Side-chain replacements in a minibinder against a TerB family protein

The starting binder covered a largely helical surface of the target, a TerB family tellurite resistance protein from Azospirillum, possibly a single domain of it. This surface comprised a hydrophobic patch, charged side chains along its edges and a loop near the N-terminus. All structures and outcomes came from computational prediction, not measurement, and real binding may differ.

Target sequence: MANIDDTPNTASNIGPNEDEAQAVAAGCALLATVEDADPGTVRERLRALLSAANLPPDTLDEAARAFDGHTRHIQDDPTAGEADAMGLLRQVKGDVNAAKRTMETCRDAADGNGGLSPAQAAMARKLCESLNLSPTQFGL

Starting binder, 74 residues: SMSPLELIDFVLKVLLRRVRAGAPGLTSRNFLQKLFGEIIEGVAESEDMSDEERAEQIRELEERIAEAEAELAQ

Each candidate was compared with the parent sequence, the best design up to that point. Target residues are labelled as such, and all others belong to the binder.

The first candidate carried Ser1Asn, Arg17Asn and Ala23Val. Ser1 had grazed target Glu44 and Ala23 target Ile14, while Arg17, in the first helix, had formed salt bridges with target Asp108 and Asp111. The set was predicted to be unfavorable for binding. No reliable pose emerged, possibly because neutral asparagine could not replace those salt bridges.

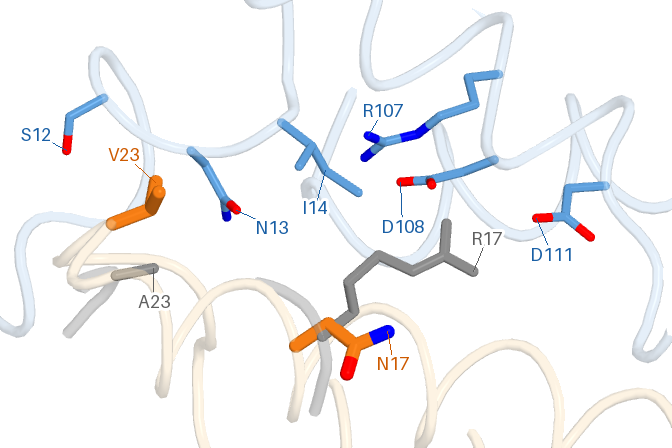
Arg17Asn and Ala23Val near target Ile14, Asp108 and Asp111, with old side chains gray, new ones orange and target residues blue. In every panel, a dashed line is a polar contact in that particular model; the description keeps to bonds found in a majority of the models.

Phe10Ile, Arg18Trp and Ala23Asp followed. Phe10 had rested against target Arg45, Ala48, Leu49 and Asp108. Arg18 had paired with target Asp108 and hydrogen-bonded to the backbone of target Ile14, which Ala23 brushed. In the model, these replacements seemed to hurt binding. The binder could not be placed with confidence, perhaps through loss of both an aromatic ring and a positive charge.

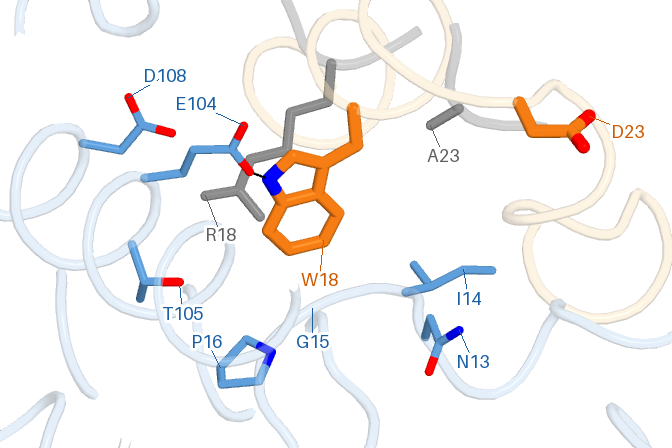
Arg18Trp and Ala23Asp near target Ile14, Glu104 and Asp108.

The next candidate combined Phe10Leu, Val14Ala and Glu38Ser. Phe10 and Val14 had both lain against target Leu49 and Asp108, whereas Glu38 had no consistent partner. The expected effect on affinity was detrimental. The pose was again uncertain, and the two smaller side chains may have left the hydrophobic patch underfilled.

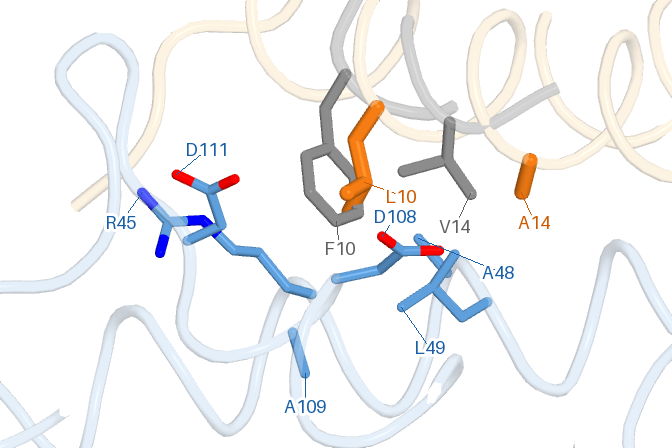
Phe10Leu and Val14Ala near target Arg45, Leu49 and Asp108.

Phe31Ala, Lys34Asn and Glu38Asp altered the second helix. Phe31 had contacted target Ala52 and Asn54, Lys34 had just reached target Asn54, and Glu38 had been unengaged. Predicted affinity turned out much higher, and this candidate became the parent sequence. Ala31 fitted against target Ile14 and Ala52, Asn34 hydrogen-bonded to the backbone of target Ala52, and Asp38 bonded to target Ser51. Arg18 also gained a salt bridge with target Glu104. Shorter side chains probably let the helix sit closer, although their separate contributions were unresolved.

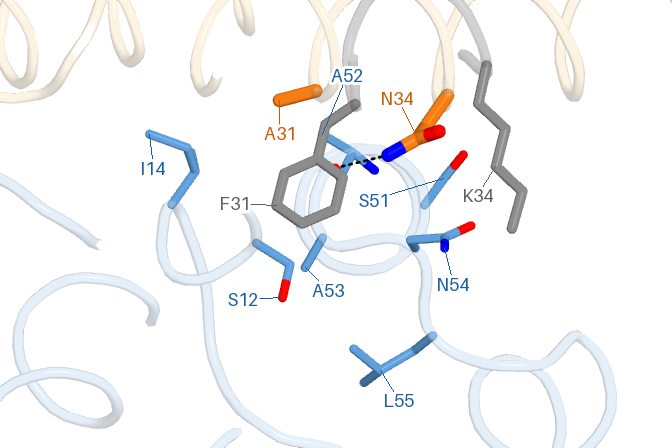
Phe31Ala and Lys34Asn near target Ile14, Ala52 and Asn54.

Ala23Ser, Pro24Gly and Ala31Phe were then tested. Ala23 had skimmed target Ile14, Pro24 had no regular contact, and Ala31 had lain between target Ile14 and Ala52. Introduced into the parent sequence, they were predicted to loosen binding greatly, and no dependable pose was found. The restored ring may have crowded the closely seated helix, and glycine may have made the preceding loop too flexible.

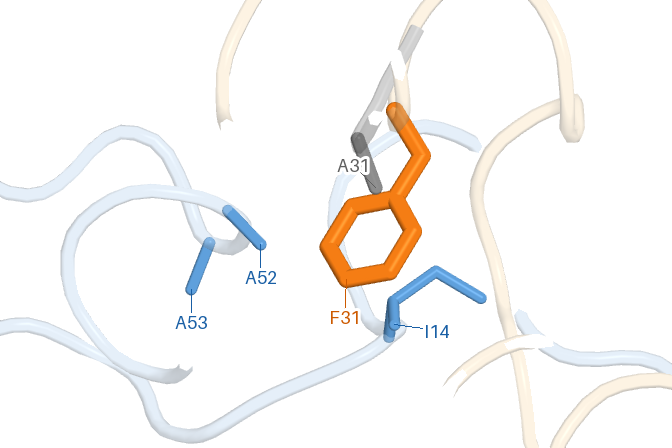
Ala31Phe laid onto the parent pose, near target Ile14 and Ala52.

Arg17Glu, Ala31Asp and Asn34Asp introduced acidic side chains. Arg17 had paired with target Asp108 and Asp111, and Ala31 and Asn34 had both met target Ala52. The combination was computed to be strongly unfavorable for binding, and the placement was unresolved. Glu17 would be expected to repel the target aspartates, while Asp31 would bring a charge against a nonpolar surface.

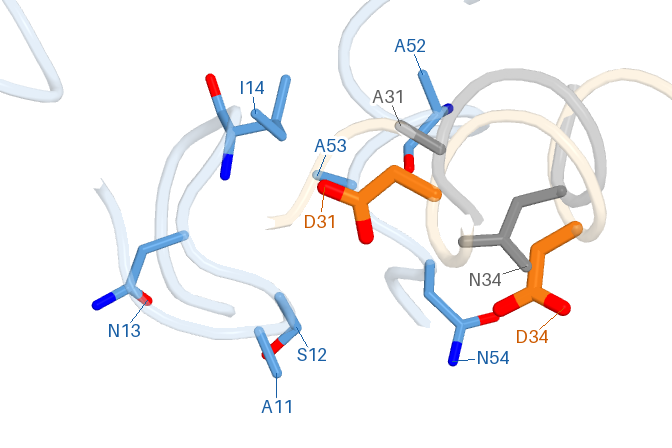
Ala31Asp and Asn34Asp laid onto the parent pose, near target Ile14, Ala52 and Asn54.

Another candidate contained Ser1Arg, Leu15Asn and Asn34Arg. Ser1 had been marginally in contact with target Glu44, Leu15 had leaned on target Ile14, and Asn34 had engaged target Ala52 and Asn54. These changes appeared to hurt modelled binding severely. The pose shifted, and although Arg1 formed a salt bridge with target Glu44, Asn15 lost its contact and Arg34 only brushed target Asn54. The new peripheral ion pair apparently could not offset the lost packing and backbone hydrogen bond.

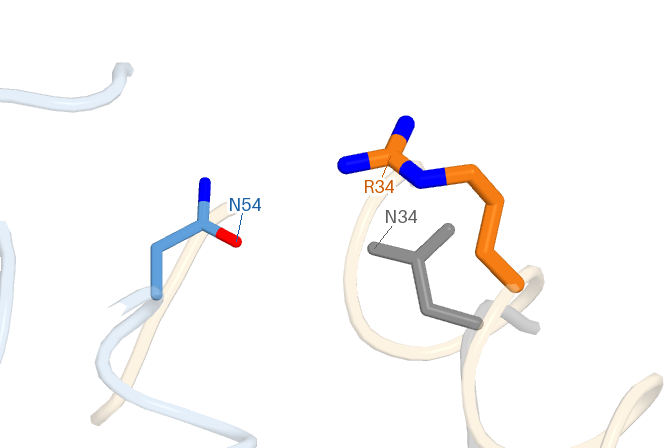
Asn34Arg near target Asn54, with the parent binder laid onto the candidate's pose.

Leu35Ala was combined with Glu60Leu and Ile65Leu. Leu35 had covered target Ala48 and Ala52, while the other two, in the third helix, had no stable target contact. The predicted effect on affinity was beneficial, and all three were carried forward. Ala35 retained target Ala52, Asn34 now hydrogen-bonded through its backbone to target Ser51 instead of to the backbone of target Ala52, and Met2 reached target Thr41. Reduced bulk plausibly helped the second helix settle, but the distant replacements may also have contributed.

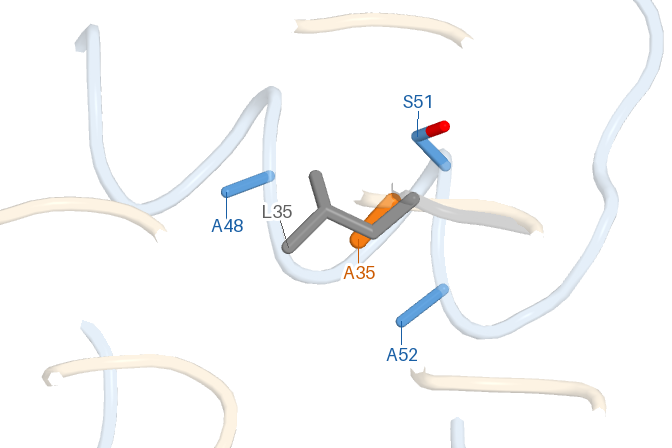
Leu35Ala near target Ala48, Ser51 and Ala52.

Met2Gln, Leu7Gly and Val14Ala came next. Met2 had lain along target Thr41 and Arg45, Leu7 against target Glu44, and Val14 against target Leu49 and Asp108. Computed affinity was much lower, with no trustworthy pose. Each replacement removed nonpolar surface, and glycine may also have destabilized the first helix.

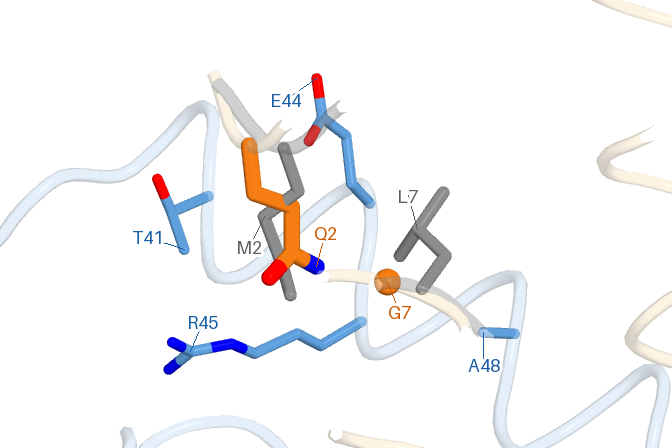
Met2Gln and Leu7Gly near target Thr41, Glu44 and Arg45.

Arg17Leu, Ala31Lys and Asn34Ser replaced the arginine bridging target Asp108 and Asp111, the alanine beside target Ile14 and Ala52, and the asparagine contacting target Ser51, Ala52 and Asn54. Built into the parent sequence, they loosened predicted binding. Lys31 hydrogen-bonded to the backbone of target Ile14 and Ser34 to target Ser51 and Asn54, but Leu17 had no lasting partner. The lost salt bridges may have outweighed the new hydrogen bonds.

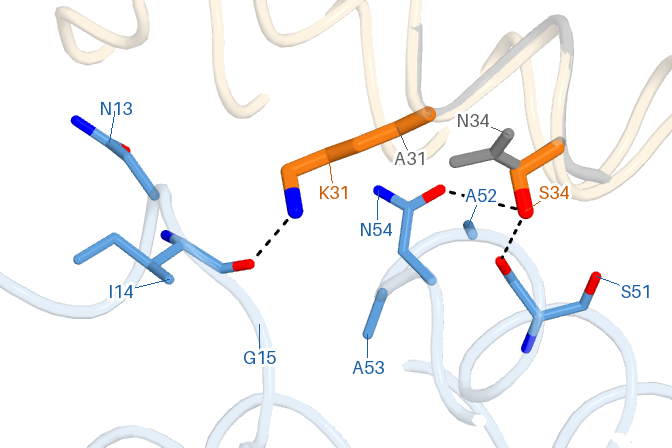
Ala31Lys and Asn34Ser near target Ile14, Ser51, Ala52 and Asn54.

Leu26Glu, Thr27Asp and Ser28Ala changed the start of the second helix. Leu26 had not engaged the target consistently, Thr27 had contacted target Ile14, and Ser28 had grazed it. The set was predicted to be favorable for binding and entered the parent sequence. Contacts at these positions were essentially unchanged, although Pro24 now touched target Ser12, so the interface offered little explanation. Acidic residues often stabilize a helix N-terminus, which may have applied here.

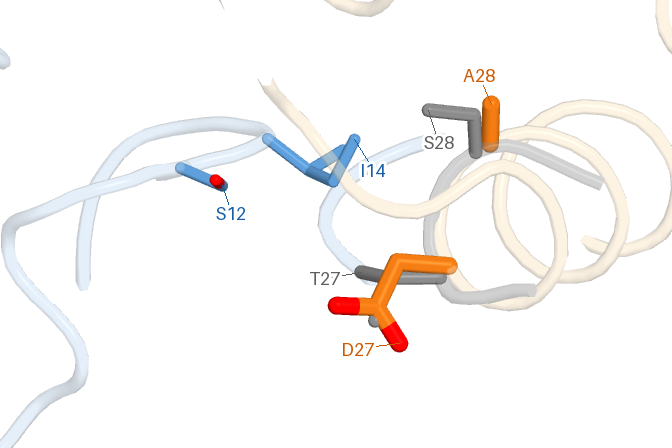
Thr27Asp and Ser28Ala near target Ser12 and Ile14.

Phe10Leu, Arg17His and Pro24Leu were assessed together. Phe10 had spanned target Arg45, Leu49 and Asp108, Arg17 had paired with both target aspartates, and Pro24 had touched target Ser12. In the prediction, they seemed to hurt binding substantially. Leu10 no longer reached target Asp108, His17 and Leu24 were disengaged, and Lys13 lost its hydrogen bond to the backbone of target Asp111. A weaker hold on the acidic edge was the likely cause.

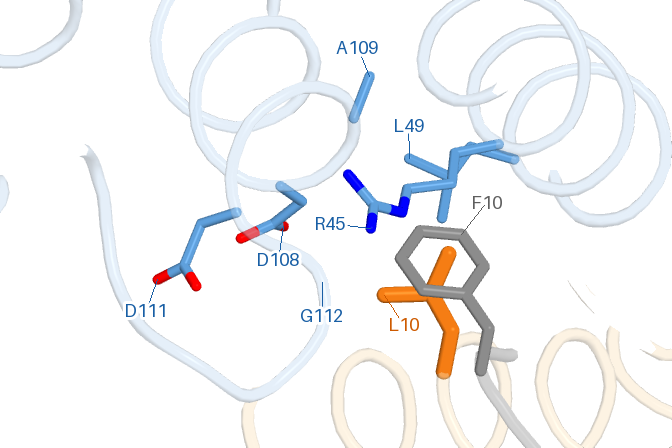
Phe10Leu near target Arg45, Leu49 and Asp108.

Phe10Ile was revisited with Arg18His and Asp27Trp. Phe10 had covered target Leu49 and its neighbors, Arg18 had bonded to target Asp108 and the backbone of target Ile14, and Asp27 had contacted target Ile14. The expected effect on affinity was strongly detrimental. Ile10 retained only target Arg45, His18 and Trp27 merely rested on target Ile14, and Arg17 lost its bridge to target Asp111. Isoleucine and histidine probably lacked the reach, and histidine the charge, of the residues they replaced.

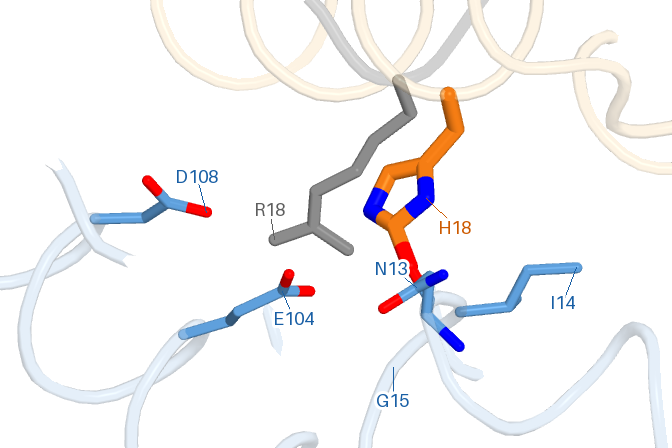
Arg18His near target Ile14, Glu104 and Asp108.

Phe10Asn, Asp27Glu and Ala31Ser followed, altering the ring over target Leu49 and two residues beside target Ile14. Modelled affinity came out lower. Asn10 touched only target Arg45, Glu27 added target Ala11, and Ser31 hydrogen-bonded to the backbone of target Ala52 but left target Ile14. The added polar bond presumably did not compensate for reduced hydrophobic coverage.

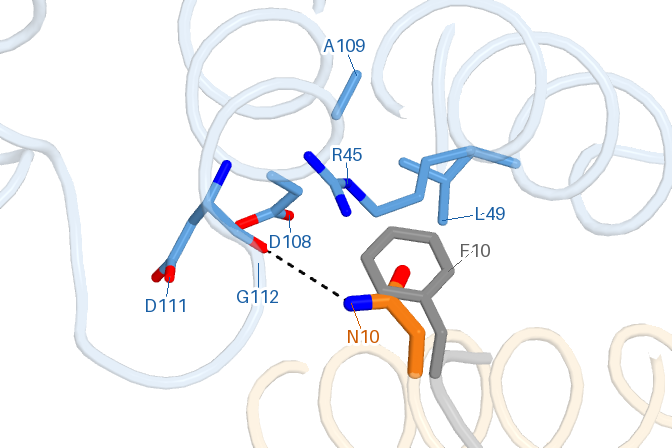
Phe10Asn near target Arg45, Leu49 and Asp108.

A further candidate carried Met2Val, Arg17Lys and Pro24Asn. Met2 had contacted target Thr41, Glu44 and Arg45, Arg17 target Asp108 and Asp111, and Pro24 target Ser12. Placed in the parent sequence, these were predicted to roughly preserve binding, and they were not adopted. Val2 lay against target Thr41 and Glu44, Asn24 made no regular contact, and Lys17 kept the salt bridge to target Asp108. That bridge may therefore have mattered more than the one to target Asp111.

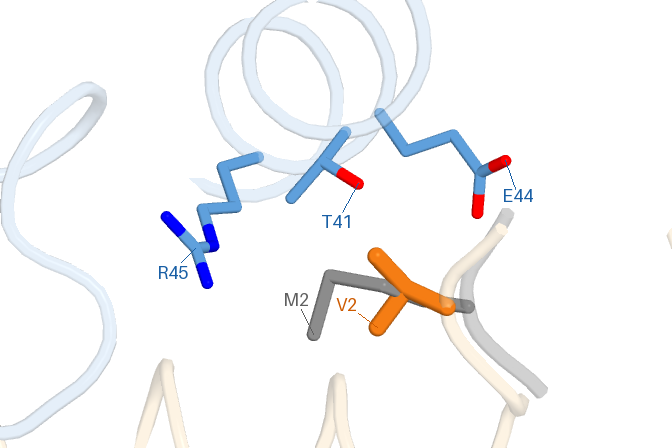
Met2Val near target Thr41, Glu44 and Arg45.

Lys13Arg, Val14Ile and Asp27Ser were tested next. Lys13 had hydrogen-bonded to the backbone of target Asp111 and Gly112, Val14 had met target Leu49 and Asp108, and Asp27 target Ile14. The set was computed to be about neutral for binding, and the parent sequence was retained. All three new residues kept these contacts, suggesting tolerance of conservative changes.

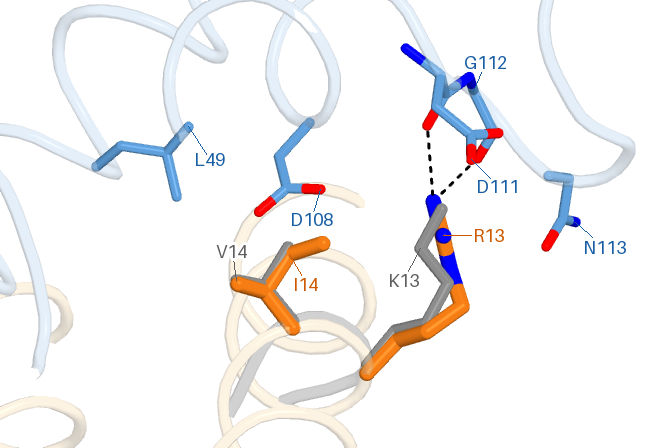
Lys13Arg and Val14Ile near target Leu49, Asp108, Asp111 and Gly112.

Met2Tyr, Leu7Arg and Pro24Asn replaced residues that had rested on target Thr41 and Arg45, target Glu44 and target Ser12, respectively. They seemed to hurt predicted binding. Tyr2 added a hydrogen bond to target Arg45, Arg7 formed a salt bridge with target Glu44, and Asn24 lost its contact. Since Pro24Asn had been tolerated earlier, the N-terminal replacements were the likelier cause, though their contacts did not explain the decline.

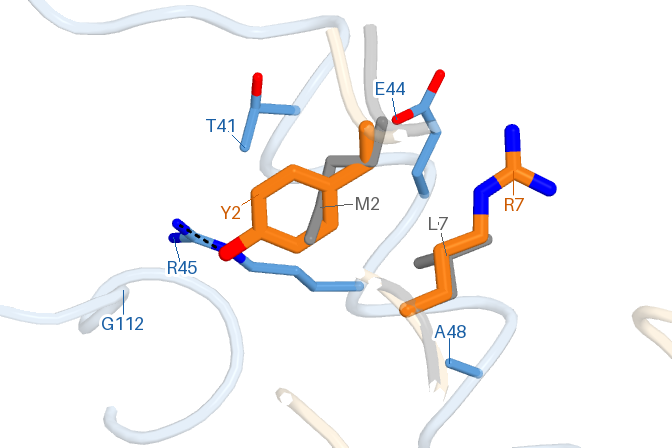
Met2Tyr and Leu7Arg near target Thr41, Glu44 and Arg45.

Arg17Lys was then combined with Ala21Lys and Asp27Tyr. Arg17 had bridged the target aspartates close to target Arg107, Ala21 had been unengaged, and Asp27 had touched target Ile14. Little effect on affinity was expected, and the parent sequence stood. Lys17 again held target Asp108 and Tyr27 kept target Ile14, while Lys21 approached the like-charged target Arg107. The retained salt bridge probably helped, despite Leu15 and Arg18 losing interactions with target Ile14.

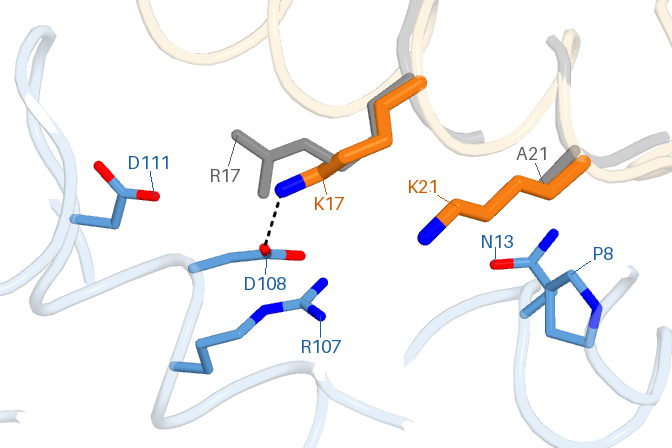
Arg17Lys and Ala21Lys near target Arg107, Asp108 and Asp111.

Asp27Thr, Ala35Phe and Asp38Glu were also examined. Asp27 had contacted target Ile14 and Ala35 target Ala52, while Asp38 had lain against target Ser51 and formed a salt bridge with target Arg47. Predicted affinity turned out lower. Thr27 kept its contact and Phe35 extended to target Ala48, but Glu38 lost the salt bridge and Asn34 its bond to target Ser51. The larger side chains may have held the second helix away from the target.

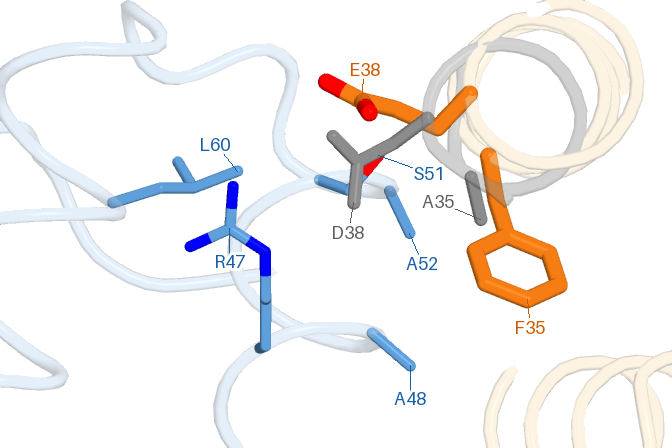
Ala35Phe and Asp38Glu near target Arg47, Ala48, Ser51 and Ala52.

The best design overall was the candidate that introduced Leu26Glu, Thr27Asp and Ser28Ala, and it inherited Phe31Ala, Lys34Asn, Leu35Ala, Glu38Asp, Glu60Leu and Ile65Leu. Its interface was modelled with confidence, and its predicted binding was far better than that of the starting binder.

Final sequence: SMSPLELIDFVLKVLLRRVRAGAPGEDARNALQNAFGDIIEGVAESEDMSDEERAEQIRLLEERLAEAEAELAQ

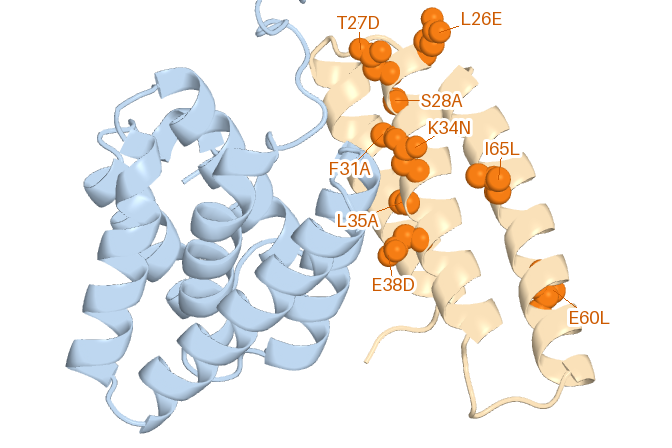
The final complex, with the target pale blue, the binder pale orange and side chains that differ from the start as orange spheres.

Because replacements were made in groups, preferences at single positions remained inferences. On the first helix, the predictions favored phenylalanine at position 10 and valine or isoleucine at 14 over target Leu49, with nonpolar residues at 2, 7 and 15 nearby. They favored lysine or arginine at 13 and 17, and arginine at 18, facing the acidic edge around target Asp108. On the second helix they favored short side chains: alanine at 31 and 35 against target Ala52, asparagine at 34, and aspartate at 38 near target Arg47 and Ser51. Position 27 appeared permissive. The predictions argued against shrinking residues 10 or 14, removing the positive charge at 17 or 18, and adding bulk or charge at 31, 34 or 35.